Substitutions in a nanobody directed at a peptidylprolyl isomerase

The target was a peptidylprolyl isomerase from Sarcopterygii, an enzyme that interconverts cis and trans peptide bonds preceding proline. Its site consisted of a pocket of aromatic and aliphatic side chains, bordered by charged and polar residues.

Target sequence: MGVEVETISPGDGRTFPKKGQTCVVHYTGMLQNGKKFDSSRDRNKPFRFKTGRQEVIKGFEEGTAQMSLGQRAKLTCTPDVAYGATGHPGVIPPNATLIFDVELLRLE

Starting nanobody sequence: QLQLVESGGGLVQAGGSMRLSCAASGSIIEVVMGWHRQAPGKQRELVAAIHYDEIYYDDSVKGRFTISRDNTKNTVYLQMNSLKVEDTAVYYCARKQVLRLDERYWGQGTQVTVSS

The predicted pose of the binder on its target:
Amino acid sequence: MGVEVETISPGDGRTFPKKGQTCVVHYTGMLQNGKKFDSSRDRNKPFRFKTGRQEVIKGFEEGTAQMSLGQRAKLTCTPDVAYGATGHPGVIPPNATLIFDVELLRLE
Amino acid sequence: QLQLVESGGGLVQAGGSMRLSCAASGSIIEVVMGWHRQAPGKQRELVAAIHYDEIYYDDSVKGRFTISRDNTKNTVYLQMNSLKVEDTAVYYCARKQVLRLDERYWGQGTQVTVSS
């Protein structure tokens, strides 16, 4: 259980997010059936979050921390690192596994 | 700062119709936009929500209320028909980005009063 990271396009293989850094990413979040629930690409603006601050679901933070600069990867987040048994009413069902297509653009 | 401003509330007789608007100061394209209501002495409850092409309604309003949005105006609407006295409440517009854990933005609310 947790997050699985599958490389779509490699990054530099050596520059990884450190606690307290701001990750700048593009992402698309989907349910396992491919239904999109969130996307920075749809708003045409990269998403920023600071690691170690619990700003986003655990699986997204942990998965991104395993990515190197420039990498694009598929993150598979089991419910325990996403929204669990509660889900997010109207958007994320209970016990949902979430899929993210994430590209690590910059670290600041 | 992101701001949400509701308008369109007021007094209406039972059976009547009313349209609420919620103007956002920023983009609403990919986020969950919703209407909640809070009657005196009760907890705030979700009434309707819209997210991409998905729409949700509470059972108490299905068939009577319609949520819609205009992404170019960053505005969401609630058309309320066949209003009942029990629909009397303060109606709040809400915005939530799903990926973020605790960030939901609220408007100040607009009063809807349905008289018999």

Residues were numbered sequentially along each chain, without an antibody numbering scheme. All structures and outcomes were computational predictions, and none was confirmed by experiment.

In the starting design, the binder's CDR3 loop lay across the pocket, among target residues including Tyr27, Phe47, Val56 and Phe60. CDR1 sat beside target Arg43, and CDR2 faced target Lys35, Lys36, Phe37 and Asp42. Each mutant was made from the best design so far and compared with it, and its substitutions were carried forward only if it ranked higher.

Glu54Ala, in CDR2, was predicted to be harmless. The glutamate had rested against target Lys35 and formed a salt bridge with it, whereas alanine only grazed target Lys35 and Gly90. The ion pair apparently contributed little, as is common where water competes for charged groups. Glu54 was retained.

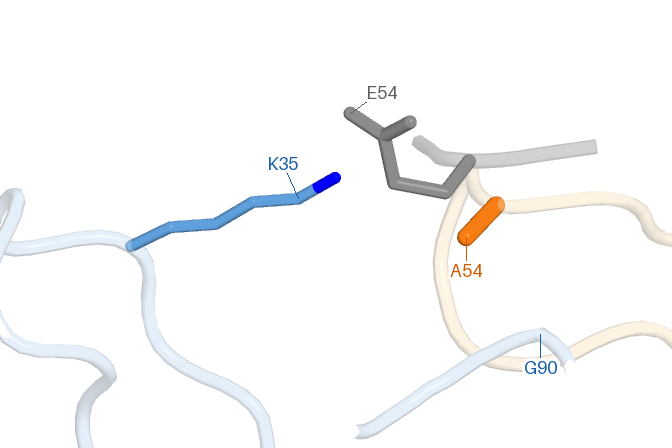
Glu54Ala beside target Lys35 and Gly90, with the old side chain in gray, the new one in orange and target residues in blue. Dashes in these pictures mark polar contacts in a single prediction; some don't hold up in repeat predictions, and the text doesn't count them.

The CDR3 substitution Leu99Asn was predicted to be harmful. Leucine had been nestled among target Tyr27, Phe47, Val56, Ile57, Phe60 and Phe100, with its backbone hydrogen-bonded to target Asp38. The mutant could not be placed reliably, so its contacts remained unknown. A polar amide would plausibly pay a price for shedding water in such nonpolar surroundings.

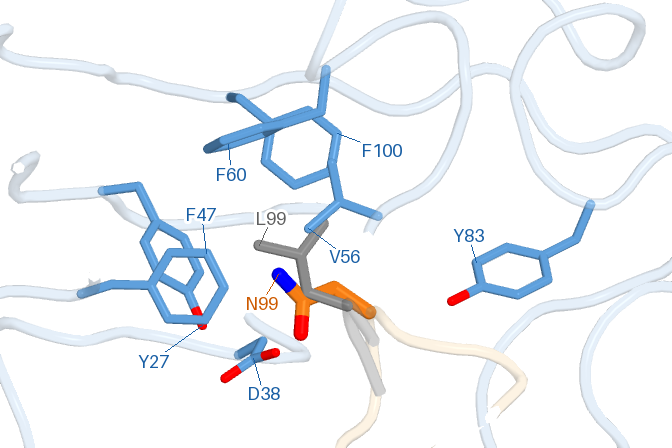
Leu99Asn, overlaid on the earlier design's pose, among target Tyr27, Phe47, Val56, Phe60 and Phe100.

For Glu30Gly, in CDR1, the predicted effect was strongly helpful. Glycine gave up a salt bridge with target Arg43 and made only faint contact itself. However, binder Ile29 now met target Asp42 and hydrogen-bonded through its backbone to Arg43, and binder Tyr52 reached target Asp38, although the bond from binder Leu99 to Asp38 was lost. Removing the side chain may have let the loop settle more favorably. This mutant became the best design so far.

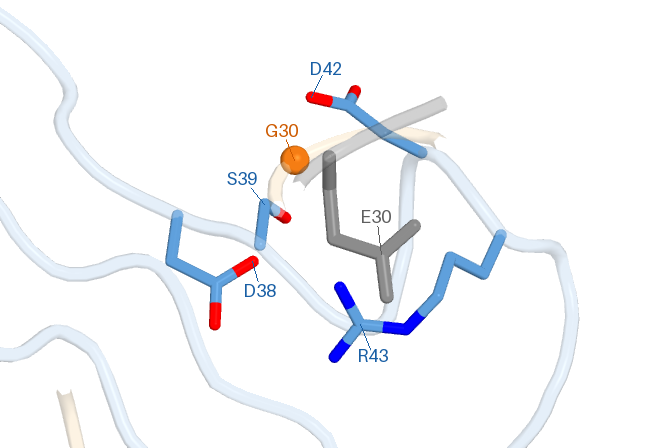
Glu30Gly near target Asp38, Ser39, Asp42 and Arg43.

His51Ala, in CDR2, was computed to be harmful. Histidine had hydrogen-bonded to the backbone of target Phe37 and touched both that residue and target Val91, while alanine made no consistent contact. CDR1 also rearranged its contacts around target Ser39 and Arg43. The imidazole probably helped to anchor CDR2 in a way that a methyl group could not.

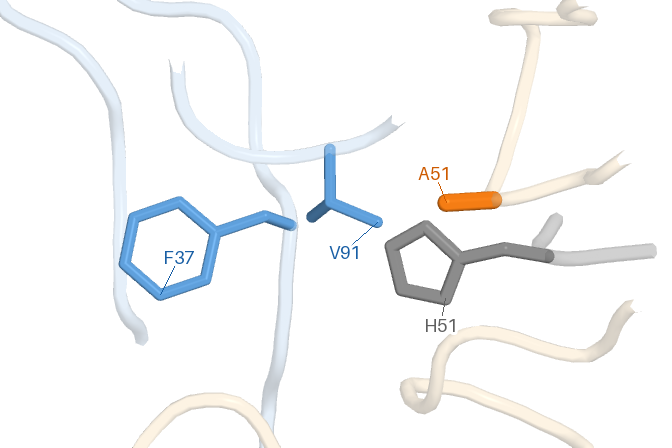
His51Ala with target Phe37 and Val91.

Leu101Ile, in CDR3, made no appreciable difference to the prediction. Isoleucine preserved the main-chain hydrogen bond with target Glu55 and still leaned on target Val56 and Ile57. Packing against target Gln54 and Glu55 lapsed, as did the contact of binder Tyr52 with target Lys36. The preserved interactions seemed sufficient, and leucine stayed in place.

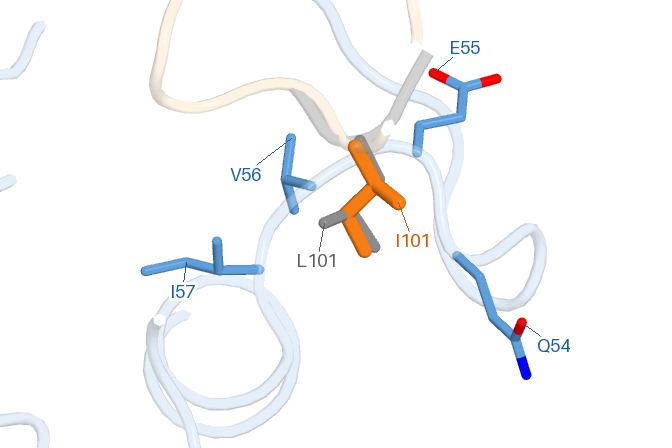
Leu101Ile alongside target Gln54, Glu55, Val56 and Ile57.

The CDR3 double mutant Gln97Asn/Leu99His was predicted to be very harmful. The shorter amide at position 97 lost the hydrogen bond to target Tyr27 and only brushed target Asp38. His99 remained in the aromatic pocket but lacked leucine's packing and main-chain hydrogen bond with target Ile57. Burial of a polar ring was a likely cost, although the effects of the two substitutions could not be separated.

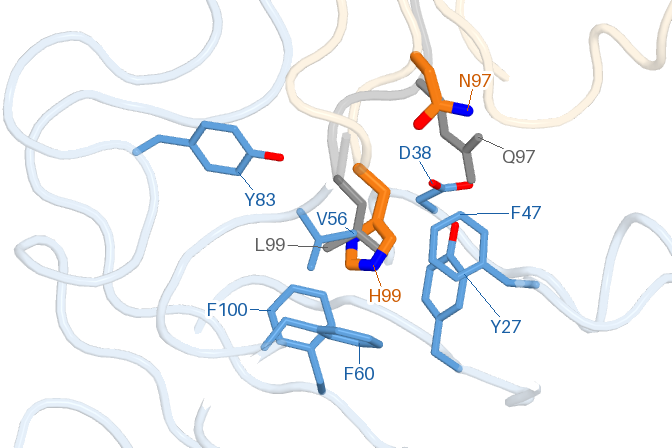
Gln97Asn/Leu99His with target Tyr27, Asp38, Phe47, Phe60 and Phe100.

Val31Tyr/Asp102Arg, spanning CDR1 and CDR3, was predicted to be helpful. Tyrosine lay against target Arg43, which valine had scarcely reached, and arginine hydrogen-bonded to the backbone of target Gln54, where aspartate had found no lasting partner. Binder Gly30 replaced Ile29 in bonding to target Arg43, and binder Tyr56 gained contact with target Pro89. Either longer side chain might have accounted for the gain, and both were carried forward.

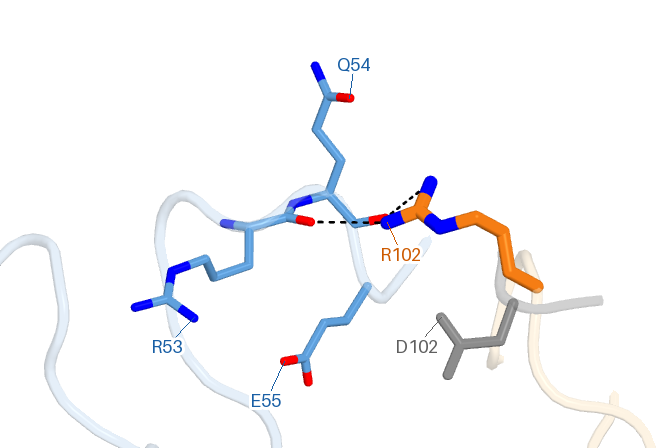
Asp102Arg near target Arg53, Gln54 and Glu55.

In CDR3, Arg100Tyr came out as harmless in the prediction. Like arginine, tyrosine rested on target Phe47 and hydrogen-bonded to the backbone of target Arg48, but it could not form the salt bridge with target Glu55. That charge pair therefore appeared dispensable. With no advantage evident, arginine was kept.

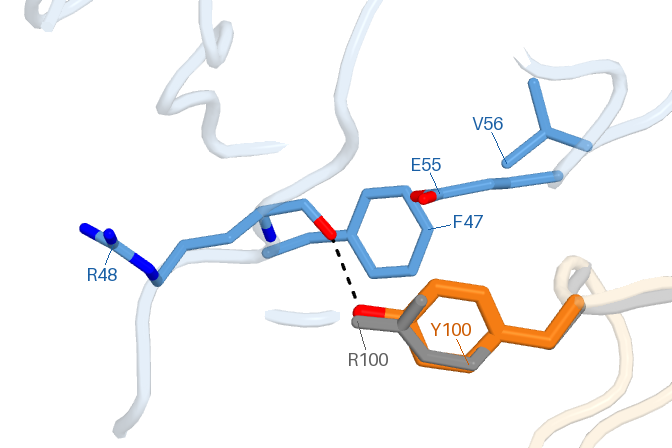
Arg100Tyr with target Phe47, Arg48, Glu55 and Val56.

A harmful effect was predicted for Tyr52Arg, in CDR2. Tyrosine had covered target Lys36, Phe37, Asp38 and Asp42, with hydrogen bonds to Asp42 and the backbone of target Ser39. Arginine formed a salt bridge with Asp42, but lost the Asp38 and Ser39 interactions and brought a positive charge close to Lys36. The neutral aromatic ring seemed better suited to this patch of mixed charge.

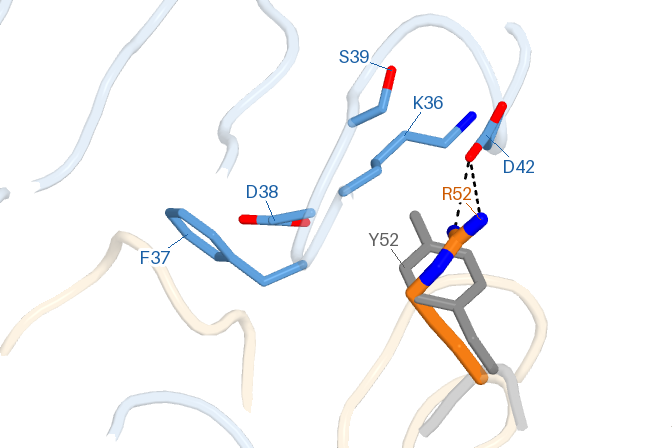
Tyr52Arg against target Lys36, Phe37, Asp38, Ser39 and Asp42.

The charge reversal Arg100Asp was predicted to be neutral and was not adopted. Aspartate still touched target Phe47 but lost the bonds to target Arg48 and Glu55. Binder Arg102 formed a salt bridge with Glu55 instead, which may have compensated. Together with the tyrosine mutant, this suggested that position 100 did not require a positive charge.

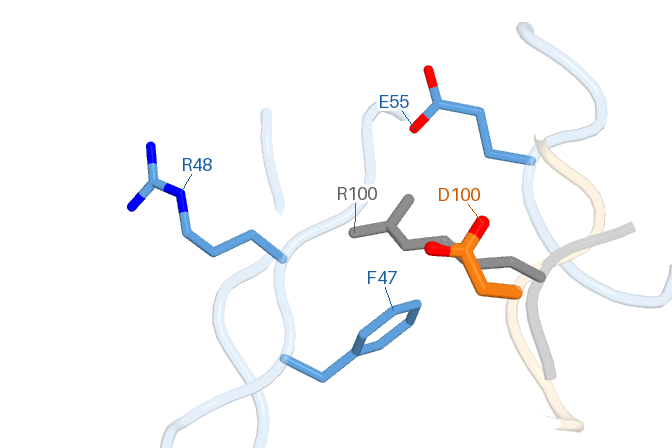
Arg100Asp beside target Phe47, Arg48 and Glu55.

Val98Arg, in CDR3, was computed to be severely harmful. Arginine kept the backbone hydrogen bond to target Tyr83 and added a bond to target His88, but valine's contact with target Phe37 disappeared. CDR2 also lost packing against target Lys35, Pro89 and Val91. A long, charged side chain probably fitted this space poorly and disturbed the neighboring loop.

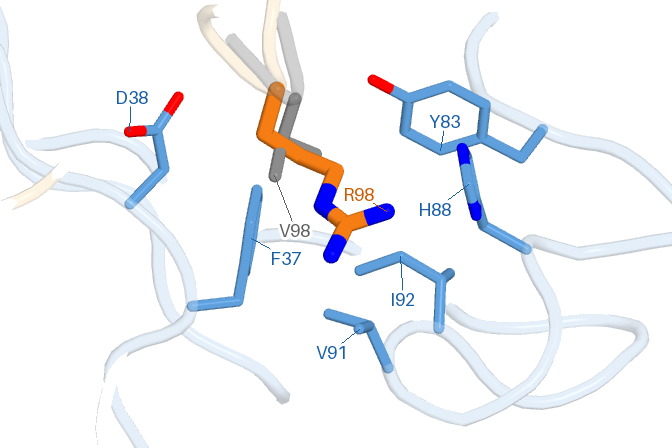
Val98Arg among target Phe37, Asp38, Tyr83, His88 and Val91.

Glu54Asp left the prediction essentially unchanged. The shorter acid maintained the salt bridge with target Lys35, though it no longer lay against that side chain. As with alanine earlier, the result implied that little depended on this CDR2 position, and the glutamate remained.

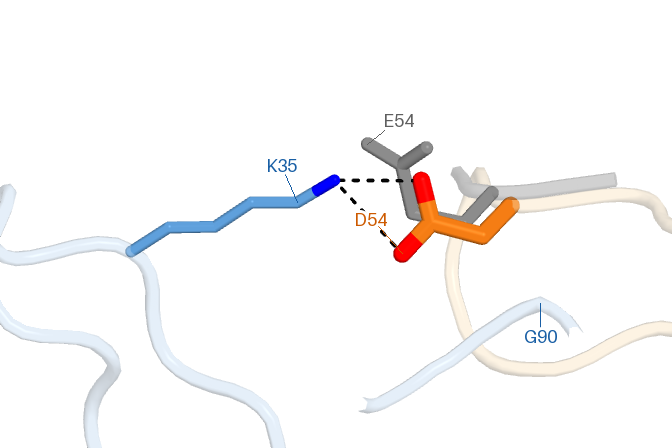
Glu54Asp near target Lys35 and Gly90.

Together, the CDR2 substitutions His51Phe/Tyr56Glu were predicted to be very harmful. Phenylalanine contacted target Phe37, Asp38 and Val91 but could not reproduce histidine's hydrogen bond to the Phe37 backbone. Glutamate kept tyrosine's contact with target Pro89 and also met Gly90. Meanwhile, binder Tyr52 lost its hold on target Phe37, Asp38 and Ser39. This disruption may have explained the decline, but it could not be assigned to either substitution alone.

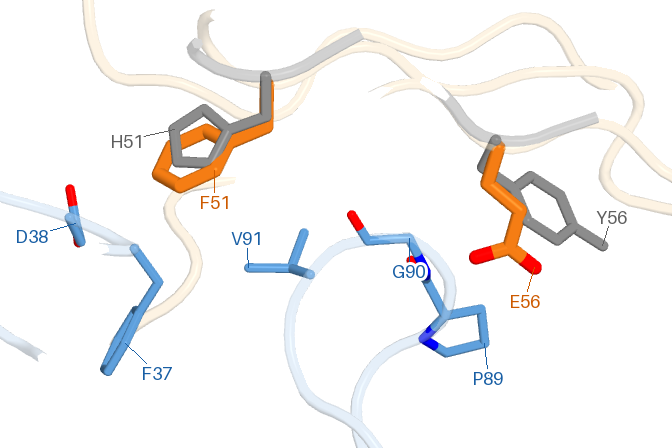
His51Phe/Tyr56Glu with target Phe37, Asp38, Pro89, Gly90 and Val91.

Gly30Lys/Tyr31Asp, in CDR1, had a strongly harmful predicted effect. Lysine lay along target Arg43 and hydrogen-bonded to its backbone, whereas aspartate lost tyrosine's contact with Arg43 and found no stable replacement. Binder Tyr52 again lost its interactions with target Phe37, Asp38 and Ser39. The result was consistent with a long side chain being unfavorable at position 30, although removal of the neighboring ring could also have been responsible.

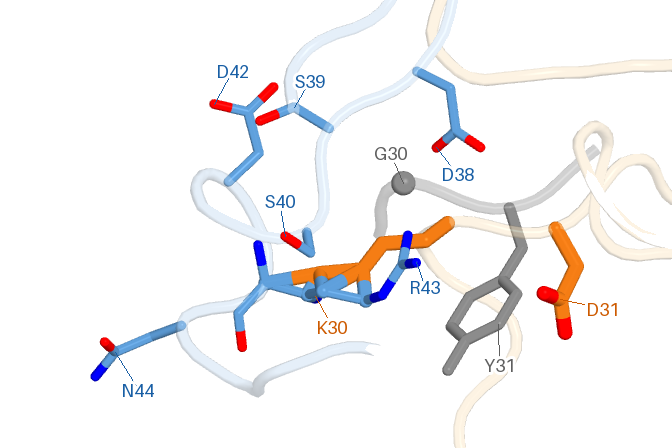
Gly30Lys/Tyr31Asp near target Asp38, Ser39, Asp42 and Arg43.

Gln97Ile, in CDR3, was predicted to be helpful. In this background, glutamine contacted target Arg43 and Phe47 without its earlier hydrogen bond to target Tyr27, and isoleucine had the same neighbors. Binder Val98 gained contact with target His88, while binder Gly30 lost its bond to Arg43. These small shifts did not clearly explain the gain, but a hydrocarbon side chain may have suited Phe47 better than an unpaired amide. The mutant became the best design so far.

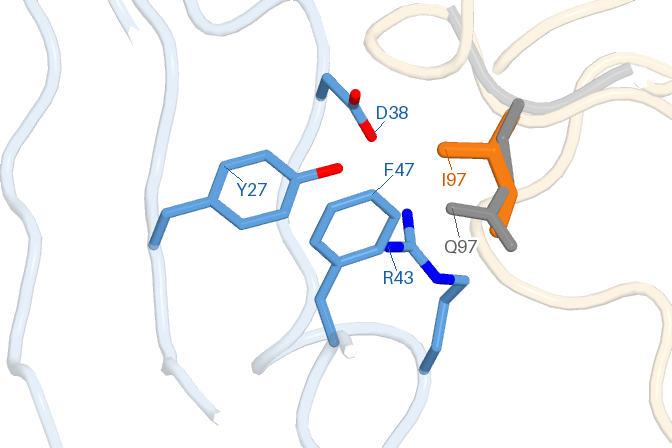
Gln97Ile among target Tyr27, Asp38, Arg43 and Phe47.

For Leu99Phe/Arg100Gly, the computed effect was very harmful. Phenylalanine occupied the pocket and added a backbone hydrogen bond to target Tyr83, but lost contact with target Ile57. Glycine gave up arginine's interactions with target Phe47 and Arg48 and hardly reached Glu55. The rigid ring may have fitted less well than leucine, or glycine may have loosened CDR3; the double mutant did not distinguish these possibilities.

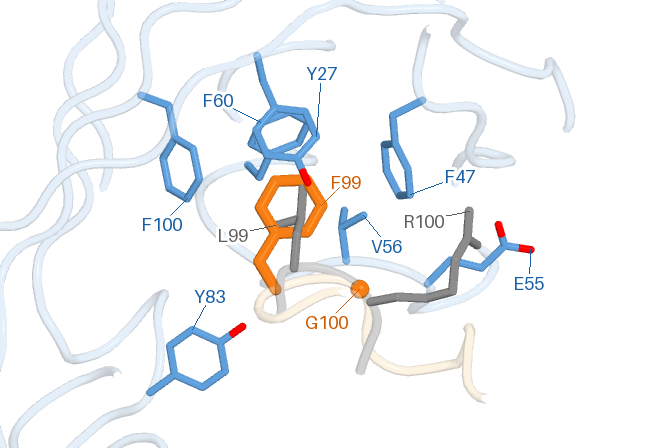
Leu99Phe/Arg100Gly with target Tyr27, Phe47, Glu55, Phe60 and Tyr83.

Tyr52Asp was predicted to be highly harmful. Tyrosine's broad packing and its hydrogen bonds to target Ser39 and Asp42 all vanished, leaving a carboxylate close to the like charge of Asp42. Binder His51 gained contact with target Phe37, evidently too little to compensate. Lost surface and electrostatic repulsion probably both contributed.

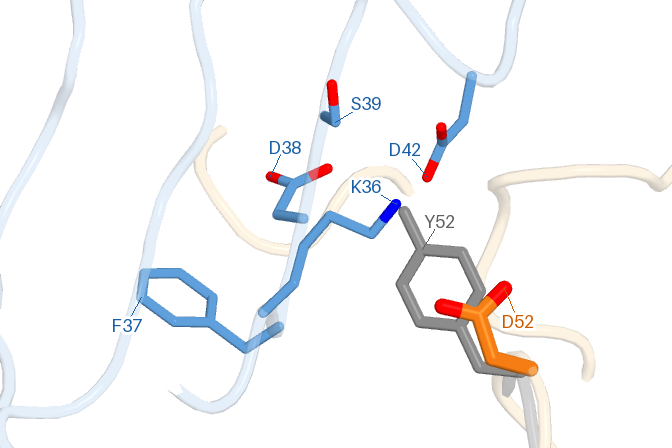
Tyr52Asp beside target Lys36, Phe37, Asp38, Ser39 and Asp42.

The prediction for Leu101Gln was that it would be harmless. Glutamine reproduced leucine's main-chain hydrogen bond with target Glu55 and its contacts with target Glu55, Val56 and Ile57. Taken with the isoleucine mutant, this suggested that backbone pairing mattered more here than side-chain polarity. Leucine was retained.

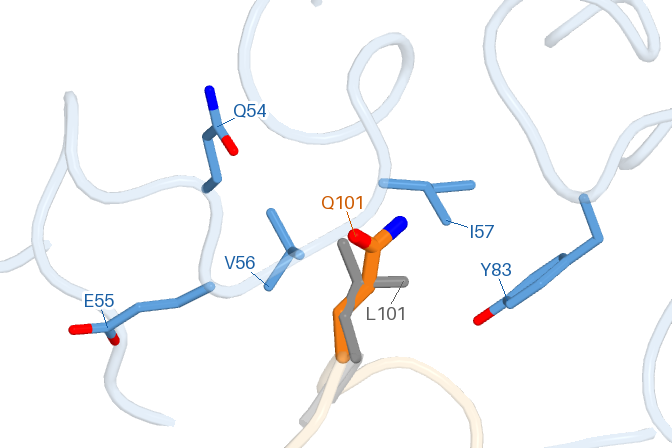
Leu101Gln alongside target Gln54, Glu55, Val56, Ile57 and Tyr83.

Val98Tyr/Arg100Phe was predicted to be severely harmful. Tyrosine kept the same target partners as valine, while phenylalanine lay against target Phe47, Glu55 and Val56 without arginine's polar bonds. CDR2 lost packing against target Lys35 and Val91, as it had with Val98Arg. Because position 100 had tolerated tyrosine, crowding at position 98 was the likelier cause, although it was not isolated.

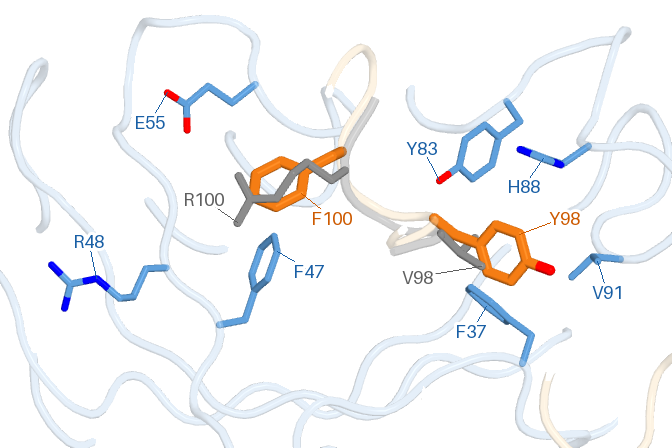
Val98Tyr/Arg100Phe with target Phe37, Phe47, Glu55, Tyr83, His88 and Val91.

The best design overall carried Glu30Gly/Val31Tyr/Gln97Ile/Asp102Arg. It ranked far above the starting design, and its interface was predicted with confidence.

Final nanobody sequence: QLQLVESGGGLVQAGGSMRLSCAASGSIIGYVMGWHRQAPGKQRELVAAIHYDEIYYDDSVKGRFTISRDNTKNTVYLQMNSLKVEDTAVYYCARKIVLRLRERYWGQGTQVTVSS

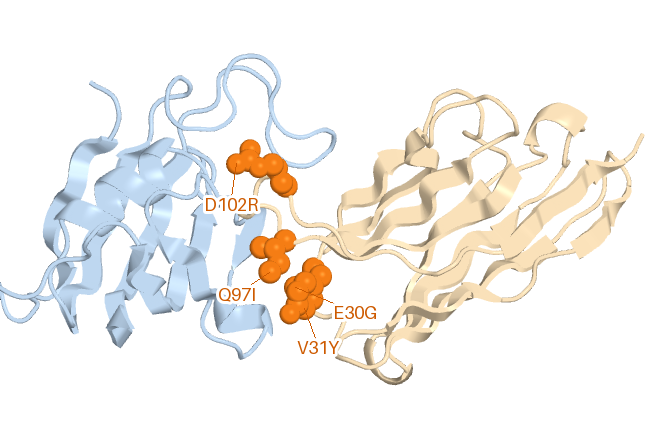
The final complex, with the target in pale blue, the binder in pale orange and the side chains that differ from the start as orange spheres.

Overall, the predictions favored a binder that presented aliphatic CDR3 side chains to this target: Leu99 in the aromatic pocket, a compact Val98 beside target Phe37 and Val91, and Ile97 against target Phe47. In CDR2, they favored rings able both to pack and to hydrogen-bond, with His51 at the backbone of target Phe37 and Tyr52 across the patch from target Lys36 to Asp42. Glycine was preferred at binder position 30, and Tyr31 and Arg102 were favored as a pair. Binder positions 54, 100 and 101 accepted every single substitution tried, and the salt bridges at the edge of the site appeared to add little to predicted binding.

The changes to avoid, by the same predictions, were a polar residue at binder position 99, a large one at 98, a charge of either sign at 52, loss of the histidine at 51 and a long charged side chain at 30. Phenylalanine at 51 or 99, aspartate at 31, glutamate at 56, asparagine at 97 and glycine at 100 also warranted caution, though each was seen only in a double mutant.